# Editing a minibinder against a bacterial SRPBCC family protein

The target was a bacterial protein of the SRPBCC family, possibly a single domain of it. Its binding site was a largely hydrophobic surface, rich in methionine and leucine, where a helical stretch met neighboring strands and loops. The binder was a 63-residue minibinder that faced this site with two helices. All structures and outcomes here were computed, and none was measured.

Target sequence: MQQCRIVDVSFFDEAPARFEAVVEIQASPEKIFQIFEDARAWAAWAPPIQSVDWTSPKPFGVGTTRTVTMSLGMVGEELFIAWERGKRMAFCFTNTTMPNVAAFGEDYHVEDLGSGRCRVRWKMAMDPEGFSKTLMPMTAPLMRWSLQFMLNRFRTYVEAHPDSKPAAARESATGS

Starting binder: QDIDEFRRLARDSLRKIRAVYDRALREEGEEEDSDDGRERRRRRRREFIETALFYLSFALPLV

Co-folded model of the target and the binder:
């Protein structure tokens, strides 16, 4: 486990490597944040994630921490540097098992489109070191493709869990 | 999303990573053959592989 530089939100405009994906979702911004706060949801929609462990109590906000375990035994210790419920959340790594990353972060913007719809914009940014300076540009097209693919899975996951339970679904649950 | 595009991007990434690895091995072939030299080479190779695996893990969404 090695330390990363703690960054602020300007990193998402200034980092040497930046990637973005965008999706429209038939769900409210509040629903999006409910799913962001659900530790188990992350592994369900993002295949590289094995588990999320919130290491700060609710309510979540700037200064909240969590531990994310990813594929191949990779781990990120995350510090939230922006939190506007229903609008934005962003974090950076404080520590990681991955070599050759000076700084890493993710920035999620949620725009209310009305009528139970929203747009989610996902930015991923990093400051590579060592072998990453060479390897990251070589894999950038794959990374861009994969980021959008994962965000499309997020849309599918969210839309399978609507903002409110249908009355029939609530009655079925009690009758089961 | 198009699985053929994914396969193309993954293959291209792997080809480029392999070329970098092969070049690094050629440069290391001239390094000192001692216990310290062998350990440094093992650490560099491990670090490269771990770094490459992170970038290749972006291919895992289709697993």
């Amino acid at each position: 486990m090695q330390q990363c530089r703690i960054v602020d939100v300007s990193f998402f405009d200034e980092a040497p490597a930046r990637f973005e994906a965008v999706v429209e979702i038939q769900a409210s911004p509040e629903k999006i944040f409910q799913i962001f706060e659900d530790a188990r949801a992350w592994a369900a929609w993002a295949p590289p994630i094995q588990s999320v462990d919130w290491t700060s109590p609710k309510p979540f906000g700037v200064g909240t921490t969590r531990t994310v375990t990813m594929s191949l035994g990779m781990v990120g210790e995350e510090l939230f540097i922006a939190w506007e419920r229903g609008k934005r959340m962003a974090f950076c790594f404080t520590n990681t098992t991955m070599p050759n990353v000076a700084a890493f972060g993710e920035d999620y913007h949620v725009e209310d489109l009305g009528s139970g719809r929203c747009r989610v914009r996902w930015k991923m940014a990093m400051d590579p070191e060592g072998f990453s300076k060479t390897l990251m540009p070589m894999t950038a097209p794959l990374m861009r493709w994969s980021l959008q693919f994962m965000l499309n899975r997020f849309r599918t996951y969210v839309e399978a869990h609507p903002d409110s339970k249908p009355a029939a679904a609530r009655e079925s649950a009690t009758g089961s | 999303q198009d699985i053929d595009e994914f396969r193309r991007l993954a293959r291209d990434s792997l080809r480029k990573i392999r070329a970098v690895y092969d070049r690094a091995l050629r440069e290391e072939g001239e390094e000192e053959d001692s216990d310290d030299g062998r350990e440094r080479r093992r650490r560099r190779r491990r670090e490269f592989i771990e770094t490459a695996l992170f970038y290749l893990s972006f291919a895992l969404p289709l697993v």

Each trial edited the binder and was compared with the parent sequence, meaning the best design up to that point.

## Trial 1: V20->A

Binder V20, in the first helix, rested against target T134 and M138. With alanine there, the modelled interaction got stronger, and the edit was carried forward. A20 kept only M138, while binder S13 gained a hydrogen bond to the M138 backbone and E5 reached target W145. The smaller side chain may have let the helix settle more favorably.

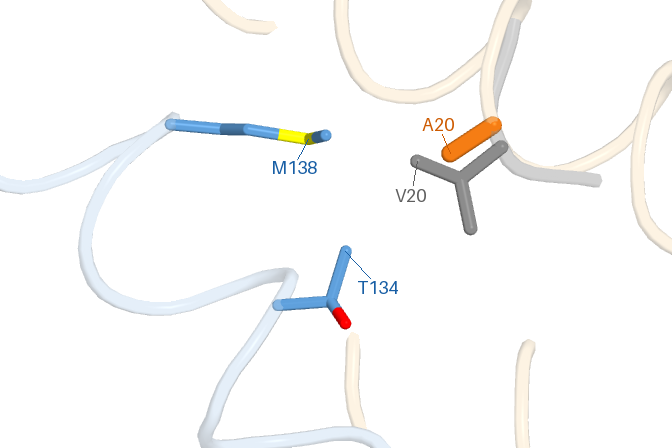
V20->A beside target T134 and M138, with the old side chain gray, the new one orange and target residues blue. Dashes in these pictures mark polar contacts in a single prediction; a bond that most other predictions lack is treated as absent in the text.

## Trial 2: E47->K/E50->W

In the second helix, binder E47 hydrogen-bonded to target N100 and touched F131, while E50 lay against P99. The pair of edits came out behind in the prediction. K47 kept F131 but lost the hydrogen bond, and W50 found no stable partner. Either change could have been responsible.

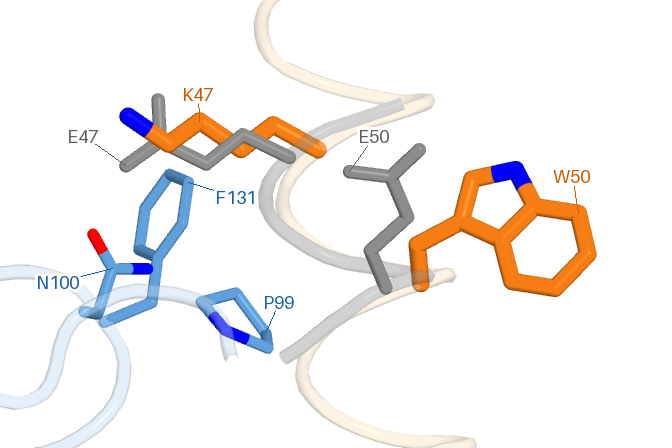
E47->K/E50->W with target P99, N100 and F131.

## Trial 3: L9->Y

Binder L9, in the first helix, nestled among target P141, L142 and W145. Tyrosine was predicted to destabilize the complex greatly. Y9 touched the same residues, so the contacts alone did not explain the drop. A rigid ring may have fitted this hydrophobic patch less well than leucine.

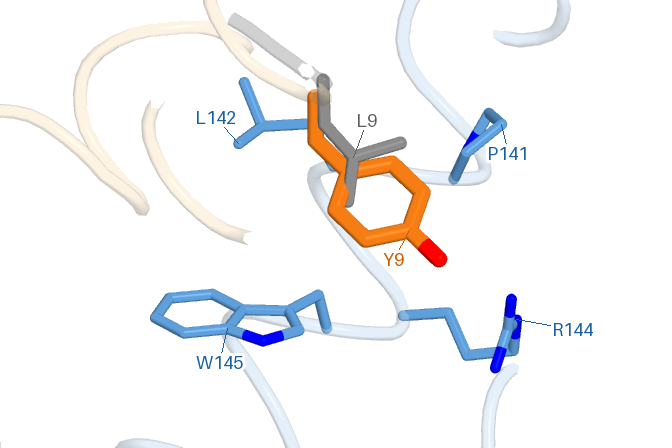
L9->Y with target P141, L142, R144 and W145.

## Trial 4: Y55->L

Binder Y55, midway along the second helix, hydrogen-bonded to target S132 and also contacted M126, L135, M136, T139 and M143. The predicted effect of leucine was negative. L55 reached only L135 and M136, and binder F58 lost its backbone hydrogen bond to target S146. In this parent sequence, the tyrosine's broad reach was probably worth keeping.

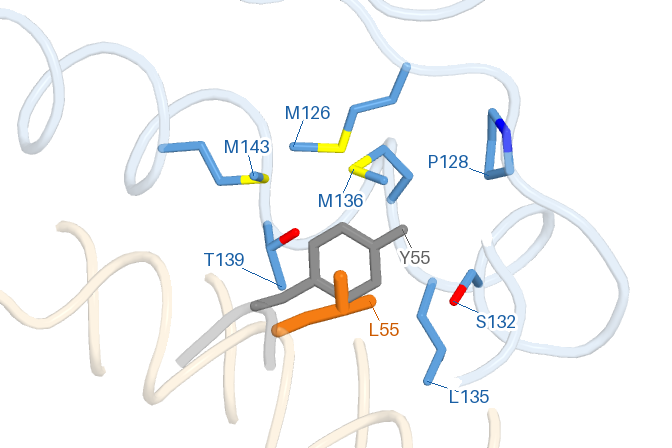
Y55->L among target M126, S132, L135, M136, T139 and M143.

## Trial 5: F58->V

The ring of binder F58 lay against target M124 and M143, and its backbone bonded to S146. Valine made the modelled interaction weaker. V58 only grazed target P48 and S146, and was probably too short to reach the methionines, whose flexible side chains mold well around aromatic rings.

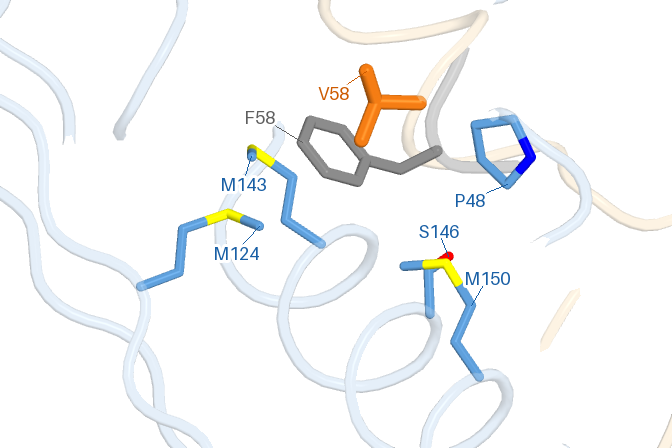
F58->V with target P48, M124, M143 and S146.

## Trial 6: Y55->L/A59->P

Here the edit at binder Y55, the S132 partner, was combined with one at A59, which touched target L142 a helical turn later. This design came out far behind in the prediction, and it could not be placed reliably on the target. Leucine alone had cost less, so proline, which lacks the amide hydrogen needed within a helix, probably added to the damage.

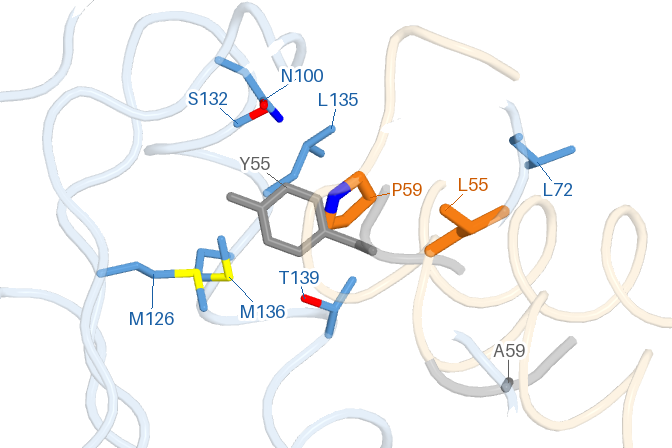
Y55->L/A59->P with target residues including S132, L135, M136 and T139.

## Trial 7: K16->Q/P61->S

Binder K16, in the first helix, touched target M138, and P61, near the end of the second, met the target loop at P47 and P48. Together the edits were predicted to stabilize the complex, and both entered the parent sequence.

Q16 kept M138, while S61 merely brushed target P47, P48 and S71. Elsewhere, binder A10 gained L142, I17 gained M138 and F54 gained P99, whereas Y55 lost M126, L135 and M143. Removing a proline may have relaxed the helix, but neither edit was tested alone.

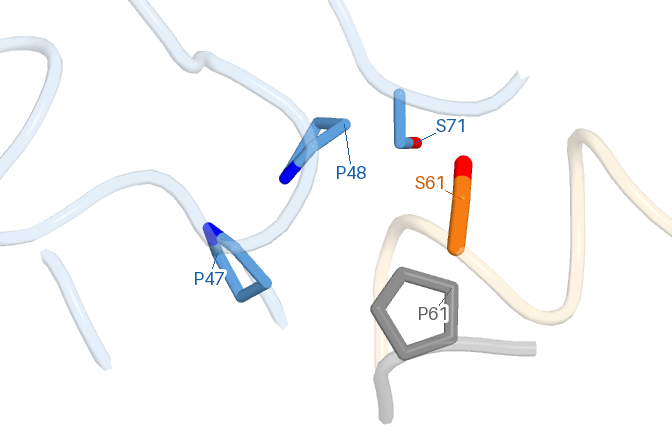
P61->S beside target P47, P48 and S71.

## Trial 8: R44->K/L56->F

In the second helix, binder R44 leaned on target F131, and L56 made only glancing contact with T139 and L142. The modelled interaction became much weaker. K44 nearly lost F131, and F56 pressed against L142, which binder A10 no longer touched. Crowding by the new ring or loss of the arginine's flat packing surface could each have contributed.

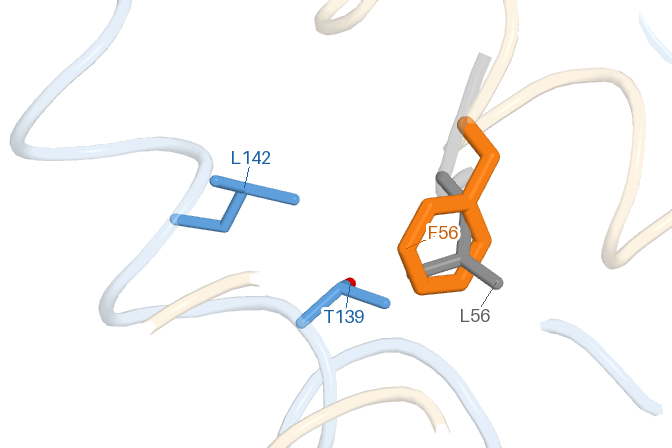
L56->F beside target T139 and L142.

## Trial 9: F48->M/F54->Y

Binder F48 covered target F131 and L135, while F54, further along the second helix, sat against M74, M98 and P99. The predicted effect was strongly negative. Y54 kept those partners and added T97, but M48 lost L135, and binder R44 and E47 both left F131. Disturbed packing around F131 was a plausible cause, though this trial could not separate the edits.

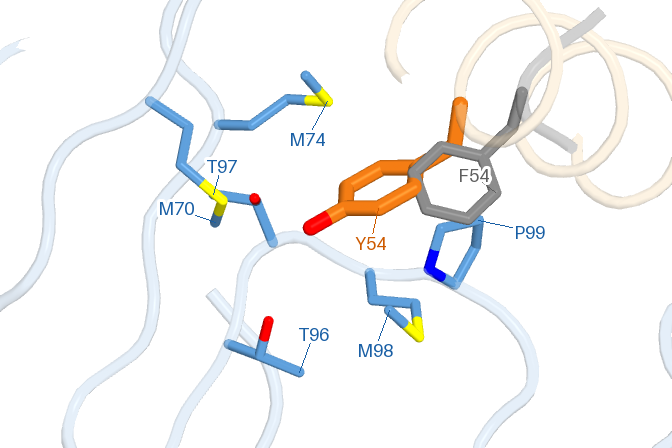
F54->Y with target residues including M74, T97, M98 and P99.

## Trial 10: F54->Y

This time only binder F54, the partner of target M74, M98 and P99, was changed. The design fell behind in the prediction. Y54 retained those contacts, but its hydroxyl may have been poorly suited to such nonpolar surroundings. The drop was smaller than in trial 9, suggesting that F48->M had added a penalty there.

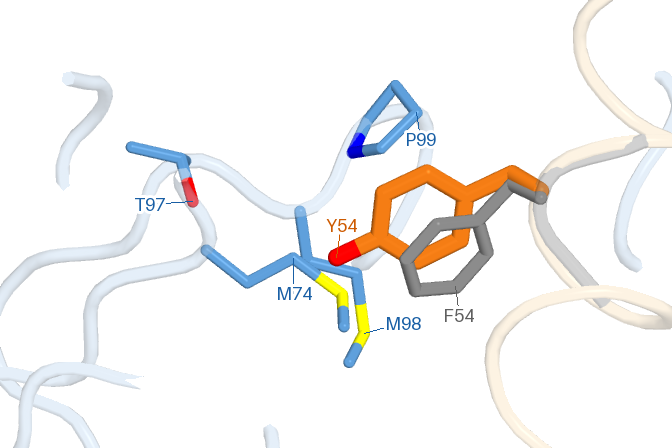
F54->Y with target M74, T97, M98 and P99.

## Trial 11: L9->R/A59->L

Binder L9 contacted target P141, L142 and W145. A59 by now touched L142 and M143, with a backbone hydrogen bond to S146. The edits were predicted to destabilize the complex severely, and no dependable binding arrangement emerged. A charge on a hydrophobic patch, extra bulk at a close approach, or both could have been the cause.

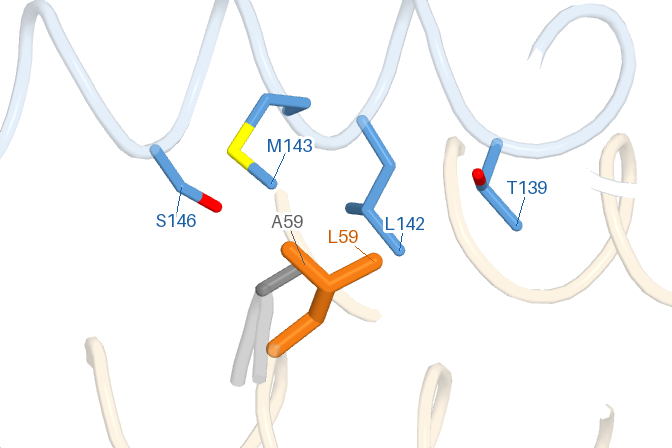
A59->L with target T139, L142, M143 and S146.

## Trial 12: S57->A

Binder S57, in the second helix, only skimmed target L72. Alanine left the modelled interaction essentially unchanged, and the parent sequence kept serine. A57 did settle against L72, but such a small contact apparently mattered little.

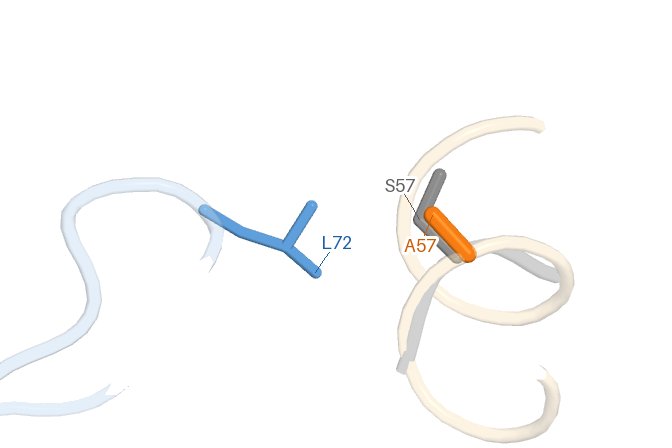
S57->A beside target L72.

## Trial 13: Y55->M/V63->L

Binder Y55 still hydrogen-bonded to target S132 and touched M136 and T139. V63, the last residue, met W145, S146 and F149. The predicted effect of the pair was negative. M55 added L135 but gave up the hydrogen bond, L63 lost S146, and binder L62 slipped off target L147. The cost could not be assigned to either edit.

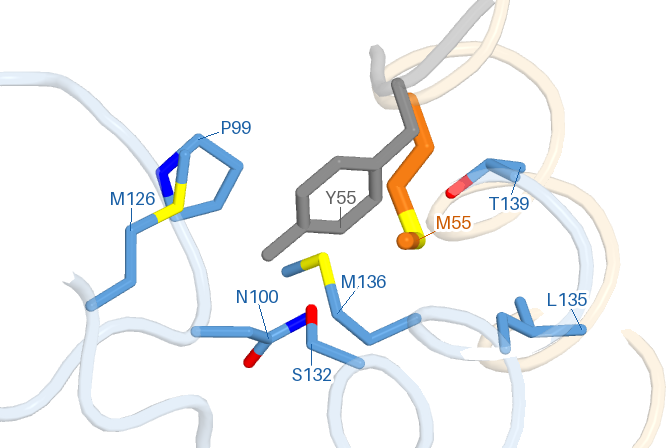
Y55->M with target residues including S132, L135, M136 and T139.

## Trial 14: Y55->L

The edit from trial 4 was repeated in a parent sequence that now held Q16 and S61, where binder Y55 touched target S132, M136 and T139. Leucine came out ahead in the prediction and was carried forward.

L55 again contacted L135 and M136, and binder L62 gained target M143. Tyrosine had already lost much of its reach in trial 7, so replacing it probably sacrificed less. The same edit thus had opposite predicted effects in different backgrounds.

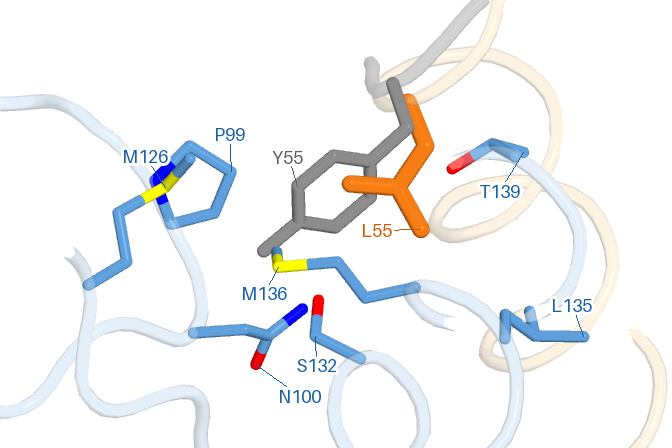
Y55->L with target residues including M126, S132, L135 and M136.

## Trial 15: S13->A/A59->P

Binder S13 hydrogen-bonded to the backbone of target M138 and touched T139, while A59 met L142 and M143 and bonded to S146. The modelled interaction weakened. A13 kept only T139, and P59 touched L142 and S146, but both hydrogen bonds disappeared. Binder F58 also lost target M74 and M98. Either the missing hydroxyl or a distorted helix could have been responsible.

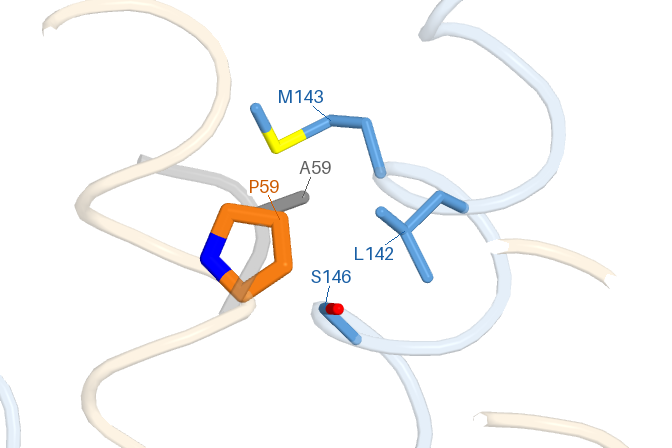
A59->P with target L142, M143 and S146.

## Trial 16: F58->V

Binder F58 now lay among target M74, M98, M124 and M143. Valine was predicted to destabilize the complex. V58 kept only M74 and M143, and binder L62 lost M143. As in trial 5, valine seemed too small to fill the space.

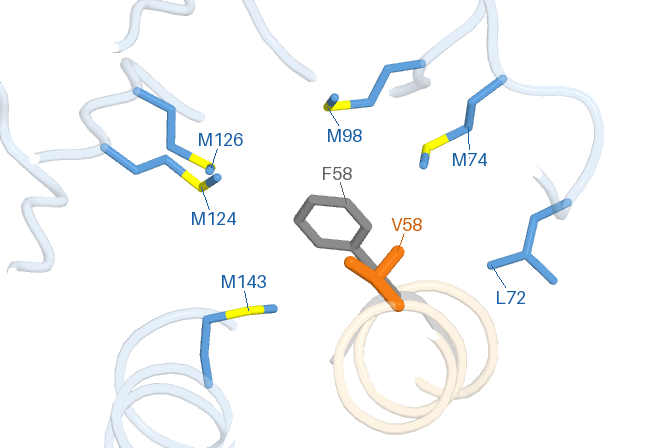
F58->V among target residues including M74, M98, M124 and M143.

## The final design

The best design was that of trial 14, carrying K16->Q/V20->A/Y55->L/P61->S. It came out far ahead of the starting binder in the prediction, with a confidently modelled interface.

Final binder: QDIDEFRRLARDSLRQIRAAYDRALREEGEEEDSDDGRERRRRRRREFIETALFLLSFALSLV

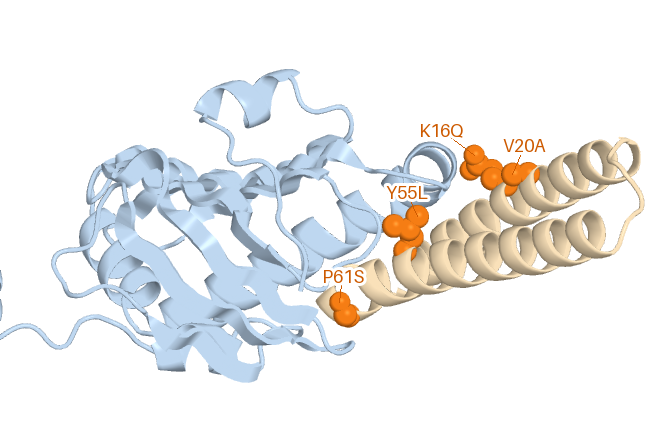
The final complex, with the target pale blue, the binder pale orange and side chains that differ from the start as orange spheres.

## What this target wants from a binder

The predictions favored closely fitted nonpolar side chains. On the second helix, that meant phenylalanine at binder position 58 among the target's methionines, phenylalanine at 54 against M74, M98 and P99, and probably phenylalanine at 48 over F131 and L135. Leucine at 55 suited target L135 and M136, but only once Q16 and S61 were present. On the first helix, leucine at 9 suited target P141, L142 and W145, and alanine at 20 was preferred to valine.

The final model also held hydrogen bonds from binder S13 to the target M138 backbone, T51 to N100, and the A59 backbone to S146, although their separate value was not tested.

The predictions argued against tyrosine at binder positions 9 and 54 and valine at 58. Arginine at 9, phenylalanine at 56, and proline or leucine at 59 also looked unfavorable, but each was tried only alongside another edit.